# Fitting a nanobody to a putative bacterial endonuclease

A surface that mixes greasy and charged side chains poses a problem of compensation: a binder gains by burying hydrocarbon, but must supply a partner for each polar group it takes away from water. The site on this putative bacterial endonuclease presented such a mixture, spread over helices, strands and loops.

Target sequence: MEKYYVYLLVSLMDNSWYIGYTSNLDERIIQHNSGRTITTSKKMPWEILYYEVSFTKQDAIAREKYLKSGMGRRYLKNRLKNQLDF

Starting nanobody (VHH): QVQLVESGGGLVQAGGSLRLSCAASGSINSGSPMGWYRQAPGKQRELVATITRYGLKIYADSVKGRFTISRDNAKNTVYLQMNSLKPEDTAVYYCRHSIIGDGIAIAYWGQGTQVTVSS

A model of the two together, with the target as the first chain:
């Protein structure tokens, strides 16, 4: 059964967030920290804060869209409250 | 669940060297990032160097070429070799280790070790 990861990265440069999905989380994190991803290259290094696992691509895409929304951001802040106070 | 023990700080003259060590113990997950931050009086804590989850070493611009981070995964220990020290490197140096489990990352900090560089 193939796994799809919906993940949240934090920039150690400025504490900004990046949300994405991938079938290979390890490879994608390396890619974000290699300077090859246009959206994230200027704010390296990135560290993973959170991920969720989906078992269909459709569910991962839908979840990524939700987490990028205002309500999704509020959900993440509440779920990660003690961790985000750094 | 994770304990971090820093060592190697002290007083050194400008141009000198120090080596910091940070050993992690307790409920340690695989391969999570380990790194060093520092905080000078009246300033915010800042990143000095980190080894990312996949072994990439990243340094603050102010220490590139002078500091080297390394890790011994078997001992869960990260090291910071600090060469050509300057008075502006004076700070409390903190070890940071983050562990991800069940989809959430938790960061742990050491108590800090003082580094003082006299001119």
């Amino acid at each position: 059964m193939e796994k799809y990861y919906v993940y949240l990265l934090v920039s150690l440069m400025d504490n900004s967030w990046y949300i994405g999905y991938t079938s290979n989380l390890d490879e994608r994190i390396i890619q974000h920290n290699s300077g090859r991803t246009i959206t994230t290259s200027k704010k390296m290094p990135w560290e993973i804060l959170y991920y969720e696992v989906s078992f269909t691509k459709q569910d991962a895409i839908a979840r990524e869209k939700y987490l990028k929304s205002g309500m999704g951001r509020r959900y993440l802040k509440n779920r990660l409250k003690n961790q985000l106070d750094f | 669940q994770v304990q971090l023990v820093e060592s190697g700080g002290g007083l050194v003259q400008a141009g000198g060297s120090l080596r910091l060590s940070c050993a992690a113990s307790g409920s340690i997950n695989s391969g999570s990032p380990m790194g060093w931050y520092r905080q000078a009086p009246g300033k915010q804590r800042e990143l000095v160097a980190t080894i990312t989850r996949y072994g990439l070493k990243i340094y603050a611009d102010s220490v590139k070429g002078r500091f080297t981070i390394s890790r011994d995964n078997a001992k869960n220990t990260v090291y910071l070799q600090m060469n050509s020290l300057k008075p502006e490197d004076t700070a409390v140096y903190y070890c940071r280790h983050s562990i991800i489990g069940d989809g959430i990352a938790i960061a742990y900090w050491g108590q800090g070790t003082q580094v003082t560089v006299s001119s």

All structures and outcomes here were computed, so the binding effects, however plausible, remain unmeasured predictions. Residues are numbered sequentially along each chain, without an antibody numbering scheme. Each round made replacements in the reference, the best binder so far, and was judged against it.

## Round 1: I58P

I58 lay in the binder's CDR2 and had no assignable contacts, because the starting design could not be placed reliably on the target. The predicted effect of I58P on binding was neutral. The proline variant was no easier to place, and the starting design remained the reference.

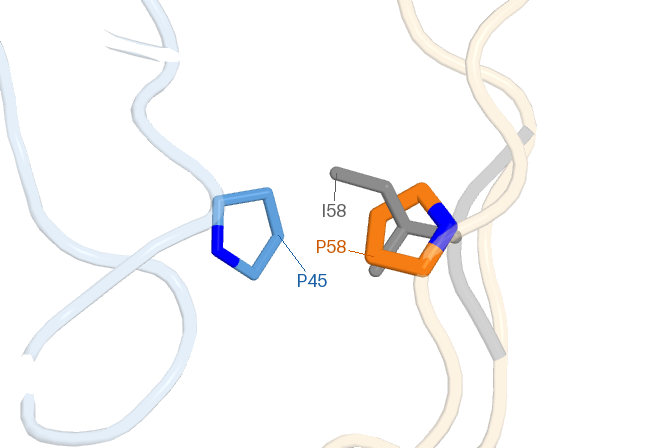
I58P near target P45, with the old side chain in gray, the new one in orange and target residues in blue. Throughout, dashed lines are the polar contacts of just the one model drawn; the description keeps to bonds found in a majority of the models.

## Round 2: I58F

The same isoleucine, still without known partners, became phenylalanine. I58F raised the predicted affinity and became the reference. A defined complex emerged, with F58 against target N33, M44 and P45. Its broad, flat ring probably covered this patch in a way that neither isoleucine nor proline could.

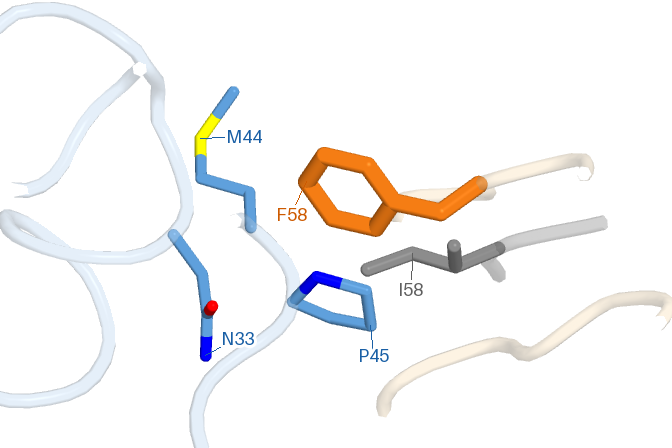
I58F with target N33, M44 and P45.

## Round 3: R53K

R53, in CDR2, formed a salt bridge with target D26. With R53K, the binder was predicted to be on par with the reference, which stayed. Lysine made no lasting target contact, while the binder's framework W109 gained packing against target D85. The bridge appeared dispensable, perhaps because water competed for its charges.

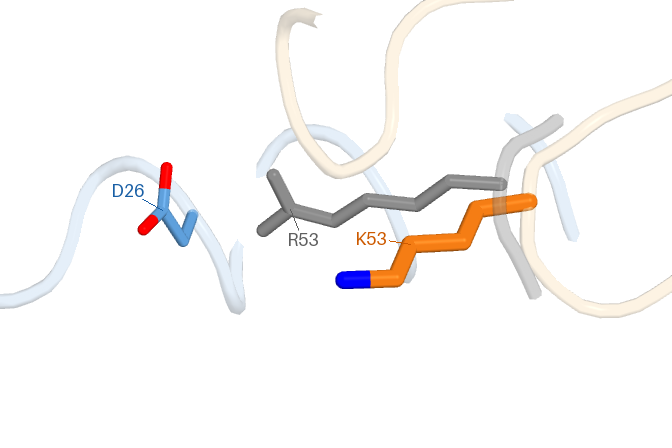
R53K with target D26.

## Round 4: F58M

F58 rested against target N33, M44 and P45. The predicted effect of F58M was negative, and phenylalanine stayed. The binder no longer had a reliable placement. Methionine is hydrophobic too, but its flexible chain presumably made a poor substitute for a rigid ring.

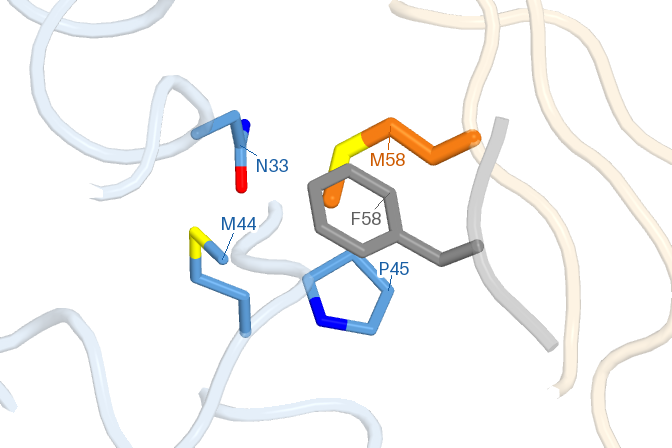
F58M with target N33, M44 and P45.

## Round 5: A105P

A105, in CDR3, packed against target L49, paired with its backbone, and made another backbone hydrogen bond to target Q83. A105P sharply lowered the predicted affinity and was discarded. No dependable complex remained. Proline lacks an amide hydrogen and restricts the backbone, so it probably disrupted pairing with the target strand.

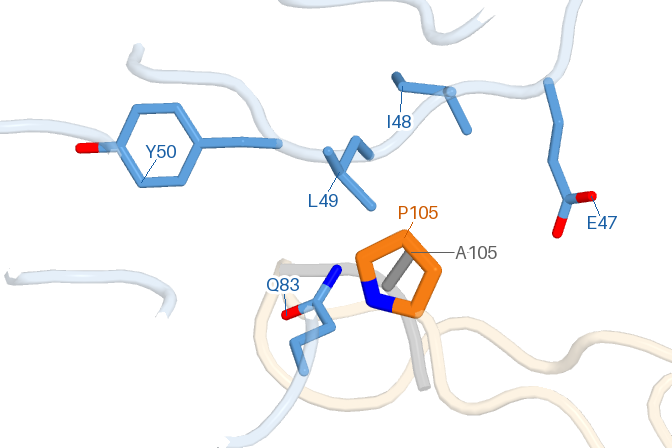
A105P with target E47, I48, L49, Y50 and Q83.

## Round 6: R96V

R96, in CDR3, formed a salt bridge with target E47 and lay against target F86. R96V gave a much poorer predicted binder, so arginine stayed. The variant's position on the target was uncertain. Short, uncharged valine could probably neither reach the aromatic ring nor compensate the carboxylate.

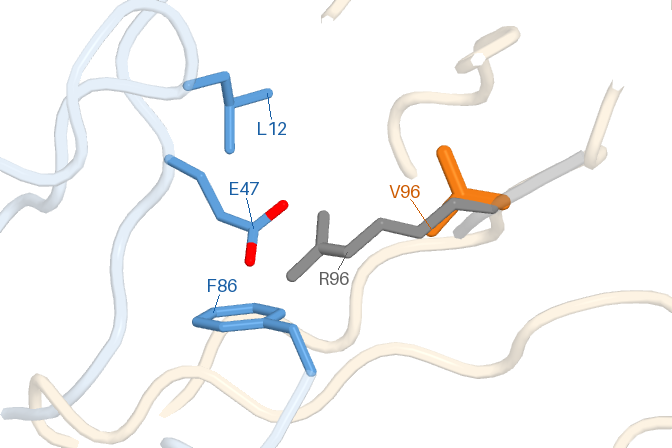
R96V laid onto the earlier design's pose, with target L12, E47 and F86.

## Round 7: I100M and A105L

In CDR3, I100 packed against target I48 and Y51, while A105 contacted target L49 and Q83. The predicted effect of I100M with A105L was neutral, and neither was kept.

M100 retained both partners. L105 kept its packing and backbone bond with L49 and added target E47, but lost the Q83 bond. Elsewhere, binder Y54 met target D26 and I29, and binder R53 lost its salt bridge. Gains and losses may have cancelled, though the two replacements could not be judged separately.

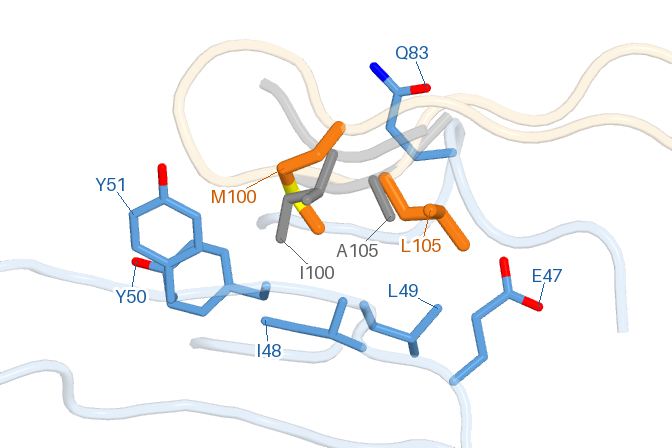
I100M and A105L with target E47, I48, L49, Y50, Y51 and Q83.

## Round 8: I104T

I104, in CDR3, lay against target Y50 and R79. I104T lowered the predicted affinity and was dropped. The model offered no trustworthy arrangement of the complex. Threonine is branched like isoleucine but smaller and polar, so it probably supplied too little hydrocarbon for this patch.

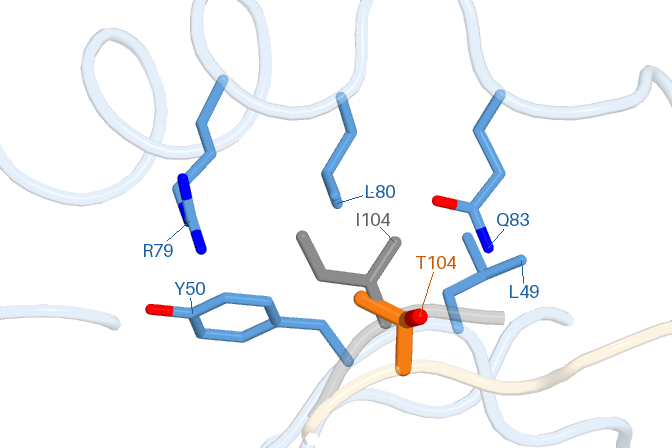
I104T with target L49, Y50, R79, L80 and Q83.

## Round 9: A105N

A105, with its bonds to target L49 and Q83, now became asparagine. A105N was predicted to bind about as well as the reference, so alanine stayed.

N105 preserved the old contacts, hydrogen-bonded to target E47 and the I48 backbone, and packed against I48. Binder Y54 again met target D26 and I29 as the R53 bridge disappeared. The added bonds may only have repaid the cost of taking the amide out of water.

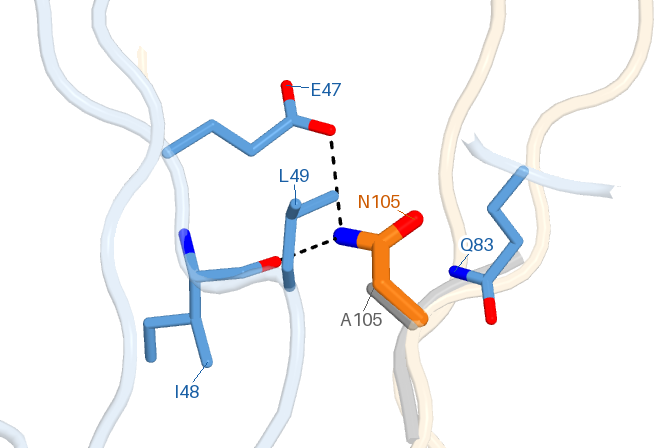
A105N with target E47, I48, L49 and Q83.

## Round 10: S98D and I104L

In CDR3, S98 hydrogen-bonded to target E47, and I104 packed against target Y50 and R79. The predicted effect of S98D with I104L was strongly negative, and both were discarded. The binder lost its defined placement. Aspartate may have repelled E47, or leucine's different branching may have fitted poorly; neither cause was isolated.

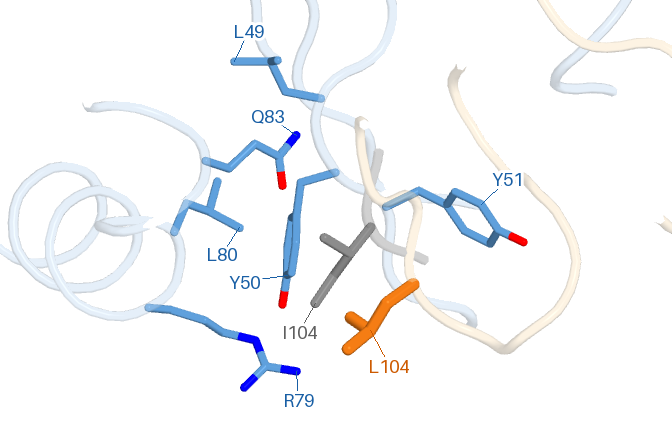
I104L with target L49, Y50, Y51, R79, L80 and Q83.

## Round 11: F58G

F58G removed the ring that covered target N33, M44 and P45. It greatly lowered the predicted affinity, and F58 stayed. No reliable complex was found. Glycine offered no side chain for packing and may also have loosened CDR2, which would explain a larger loss than with methionine.

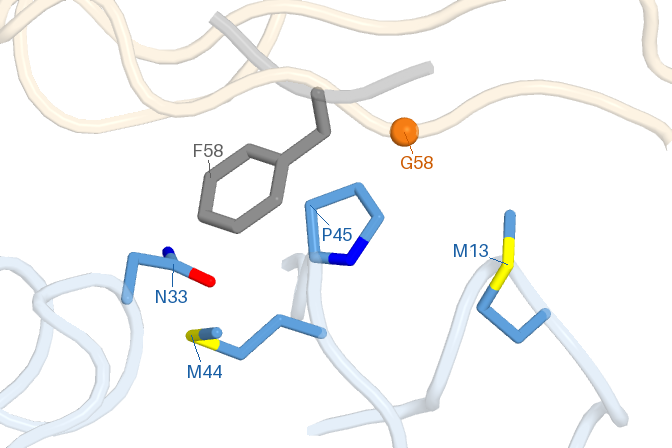
F58G with target M13, N33, M44 and P45.

## Round 12: G103D

G103, in CDR3, made a backbone-to-backbone hydrogen bond with target Y51. With G103D, the binder was predicted to be far poorer than the reference, which stood. Its placement became uncertain. Such close pairing may have left no room for a side chain, particularly a charged one.

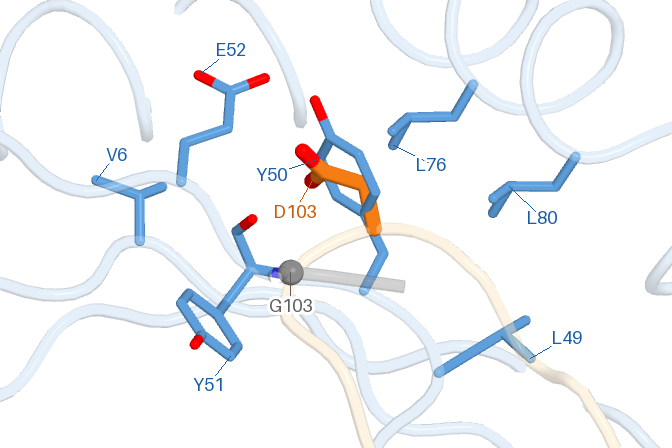
G103D laid onto the earlier design's pose, with target V6, L49, Y50, Y51, E52, L76 and L80.

## Round 13: G103L

The same glycine, paired with target Y51, became leucine. The predicted effect of G103L was strongly negative, and glycine stayed. Again no credible complex formed. Since acidic and hydrophobic replacements fared alike, the likely requirement was glycine's small size or its backbone freedom.

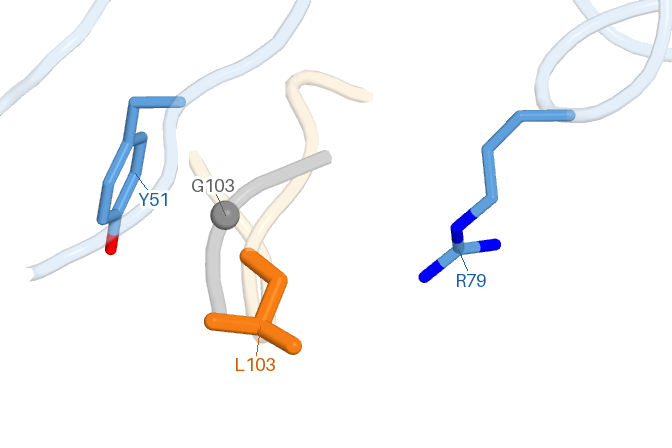
G103L with target Y51 and R79.

## Round 14: T50E

T50, in the binder's CDR2, packed against target P45. T50E lowered the predicted affinity and was not kept. The variant could not be positioned with confidence. A longer, charged side chain probably suited the small space beside a nonpolar proline ring poorly.

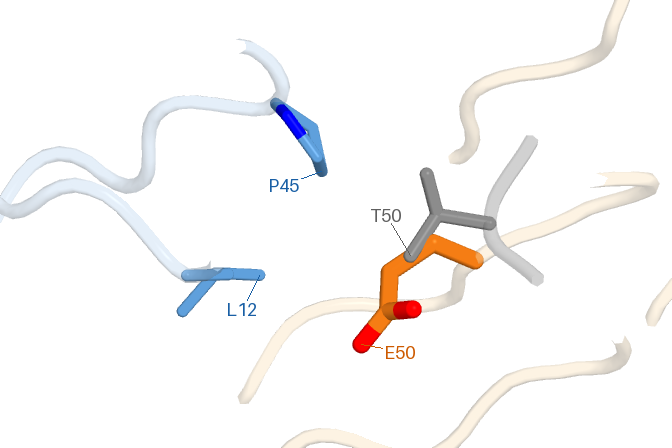
T50E with target L12 and P45.

## Round 15: F58Y

F58Y added a hydroxyl to the ring lying against target N33, M44 and P45. It gave a poorer predicted binder, leaving the reference unchanged. The complex was no longer well defined. Aromaticity alone seemed insufficient, perhaps because the hydroxyl lacked room or a hydrogen-bonding partner.

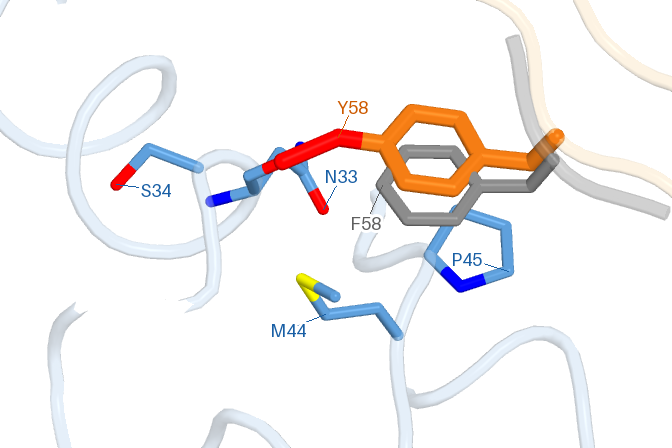
F58Y with target N33, S34, M44 and P45.

## Round 16: L56Q

L56, in CDR2, packed against target N33. The predicted effect of L56Q was strongly positive, and it joined F58 in the new reference. Q56 kept that packing and added hydrogen bonds to the backbone of target I30 and N33. Its amide probably satisfied polar groups on this helix that leucine could only cover.

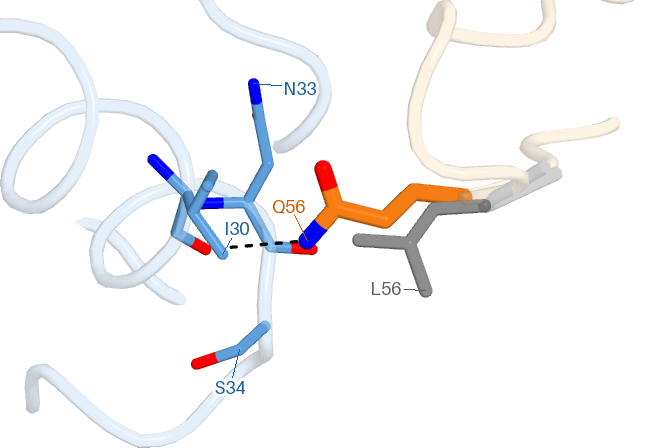
L56Q with target I30, N33 and S34.

## Round 17: T50I

In the new reference, binder T50 only grazed target L12 and P45. T50I lowered the predicted affinity, so threonine stayed. I50 packed against both residues, so the contacts did not explain the loss. Together with T50E, this suggested that the position favored a small residue or threonine's hydroxyl.

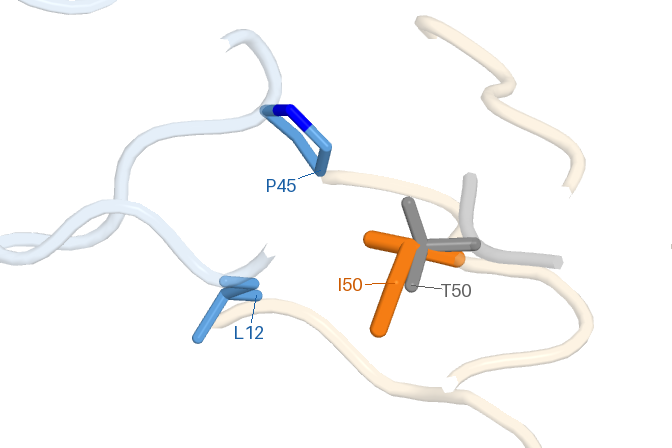
T50I with target L12 and P45.

## Round 18: I100Y

Binder I100 rested against target I48 and Y51. I100Y made a poorer predicted binder and was dropped. Y100 kept both partners, reached target L25 and hydrogen-bonded to target D26, while binder Q56 lost its bond to the target I30 backbone. The bulky ring may have shifted the binder, at a cost that exceeded the local gains.

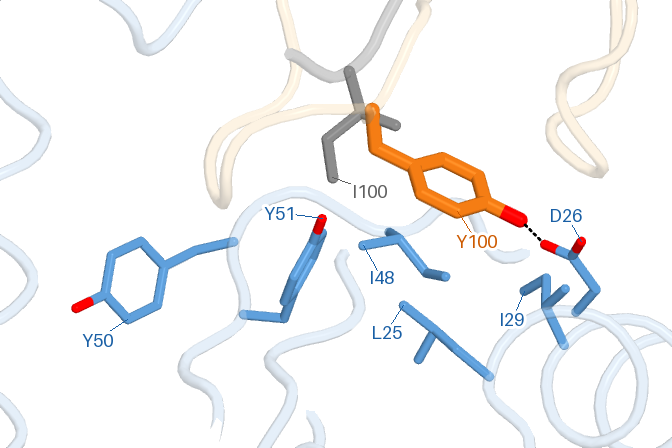
I100Y with target L25, D26, I29, I48, Y50 and Y51.

## Round 19: Y54S and K57I

In CDR2, Y54 packed against target I30, while K57 had no persistent target contact. The predicted effect of Y54S with K57I was positive, and both were carried forward.

S54 still touched I30, I57 had no steady partner, and binder Q56 lost its bond to the I30 backbone. These contacts did not account for the gain. CDR2 may have settled more comfortably, but neither replacement could be credited alone.

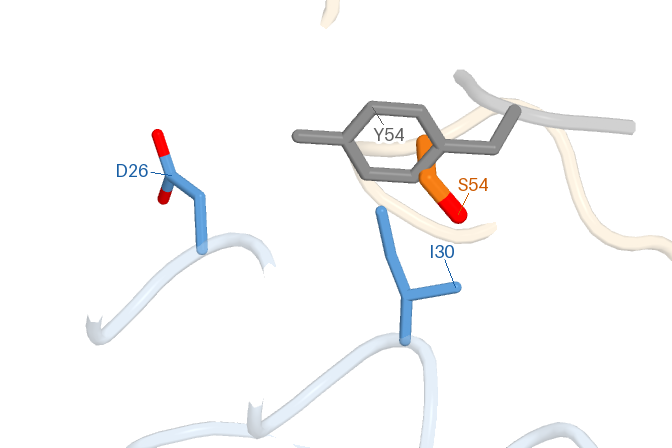
Y54S with target D26 and I30.

## The resulting design

The best design carried Y54S, L56Q, K57I and I58F, all in CDR2. It was predicted to bind far better than the start, although its modelled interface was only moderately certain.

Final nanobody: QVQLVESGGGLVQAGGSLRLSCAASGSINSGSPMGWYRQAPGKQRELVATITRSGQIFYADSVKGRFTISRDNAKNTVYLQMNSLKPEDTAVYYCRHSIIGDGIAIAYWGQGTQVTVSS

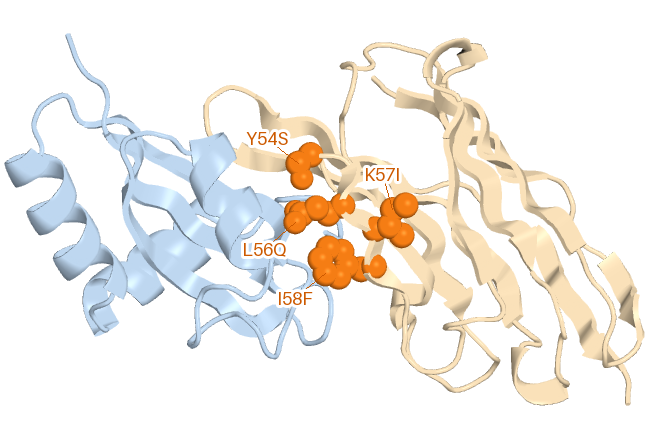
The whole final complex, with the target in pale blue, the binder in pale orange and side chains that differ from the start as orange spheres.

## What this target wants from a binder

The predictions favored a CDR3 paired along the target strand, with binder G103 bonded to target Y51 and binder A105 to target L49. Position 103 appeared to need glycine, whereas 105 tolerated larger side chains but not proline. Binder I100 and I104 supplied hydrophobic packing, the former on target I48 and Y51, the latter finally on Y50 and L80. Target E47 was met by binder R96 and S98, suggesting a need for a positive charge and a neutral hydrogen-bond donor there.

In CDR2, the predictions favored phenylalanine at 58 over target N33, M44 and P45, and glutamine at 56, which ended up hydrogen-bonded to target N33 and S34. Threonine was preferred at 50, and S54 with I57 was supported only as a pair. The framework also reached target D85, through binder R45 and W109, though these positions were never varied.

The predictions argued against disturbing the backbone pairing, removing the charge at 96, putting threonine at 104, or adding bulk at 50 or tyrosine at 100. Extra contacts alone did not ensure better predicted binding.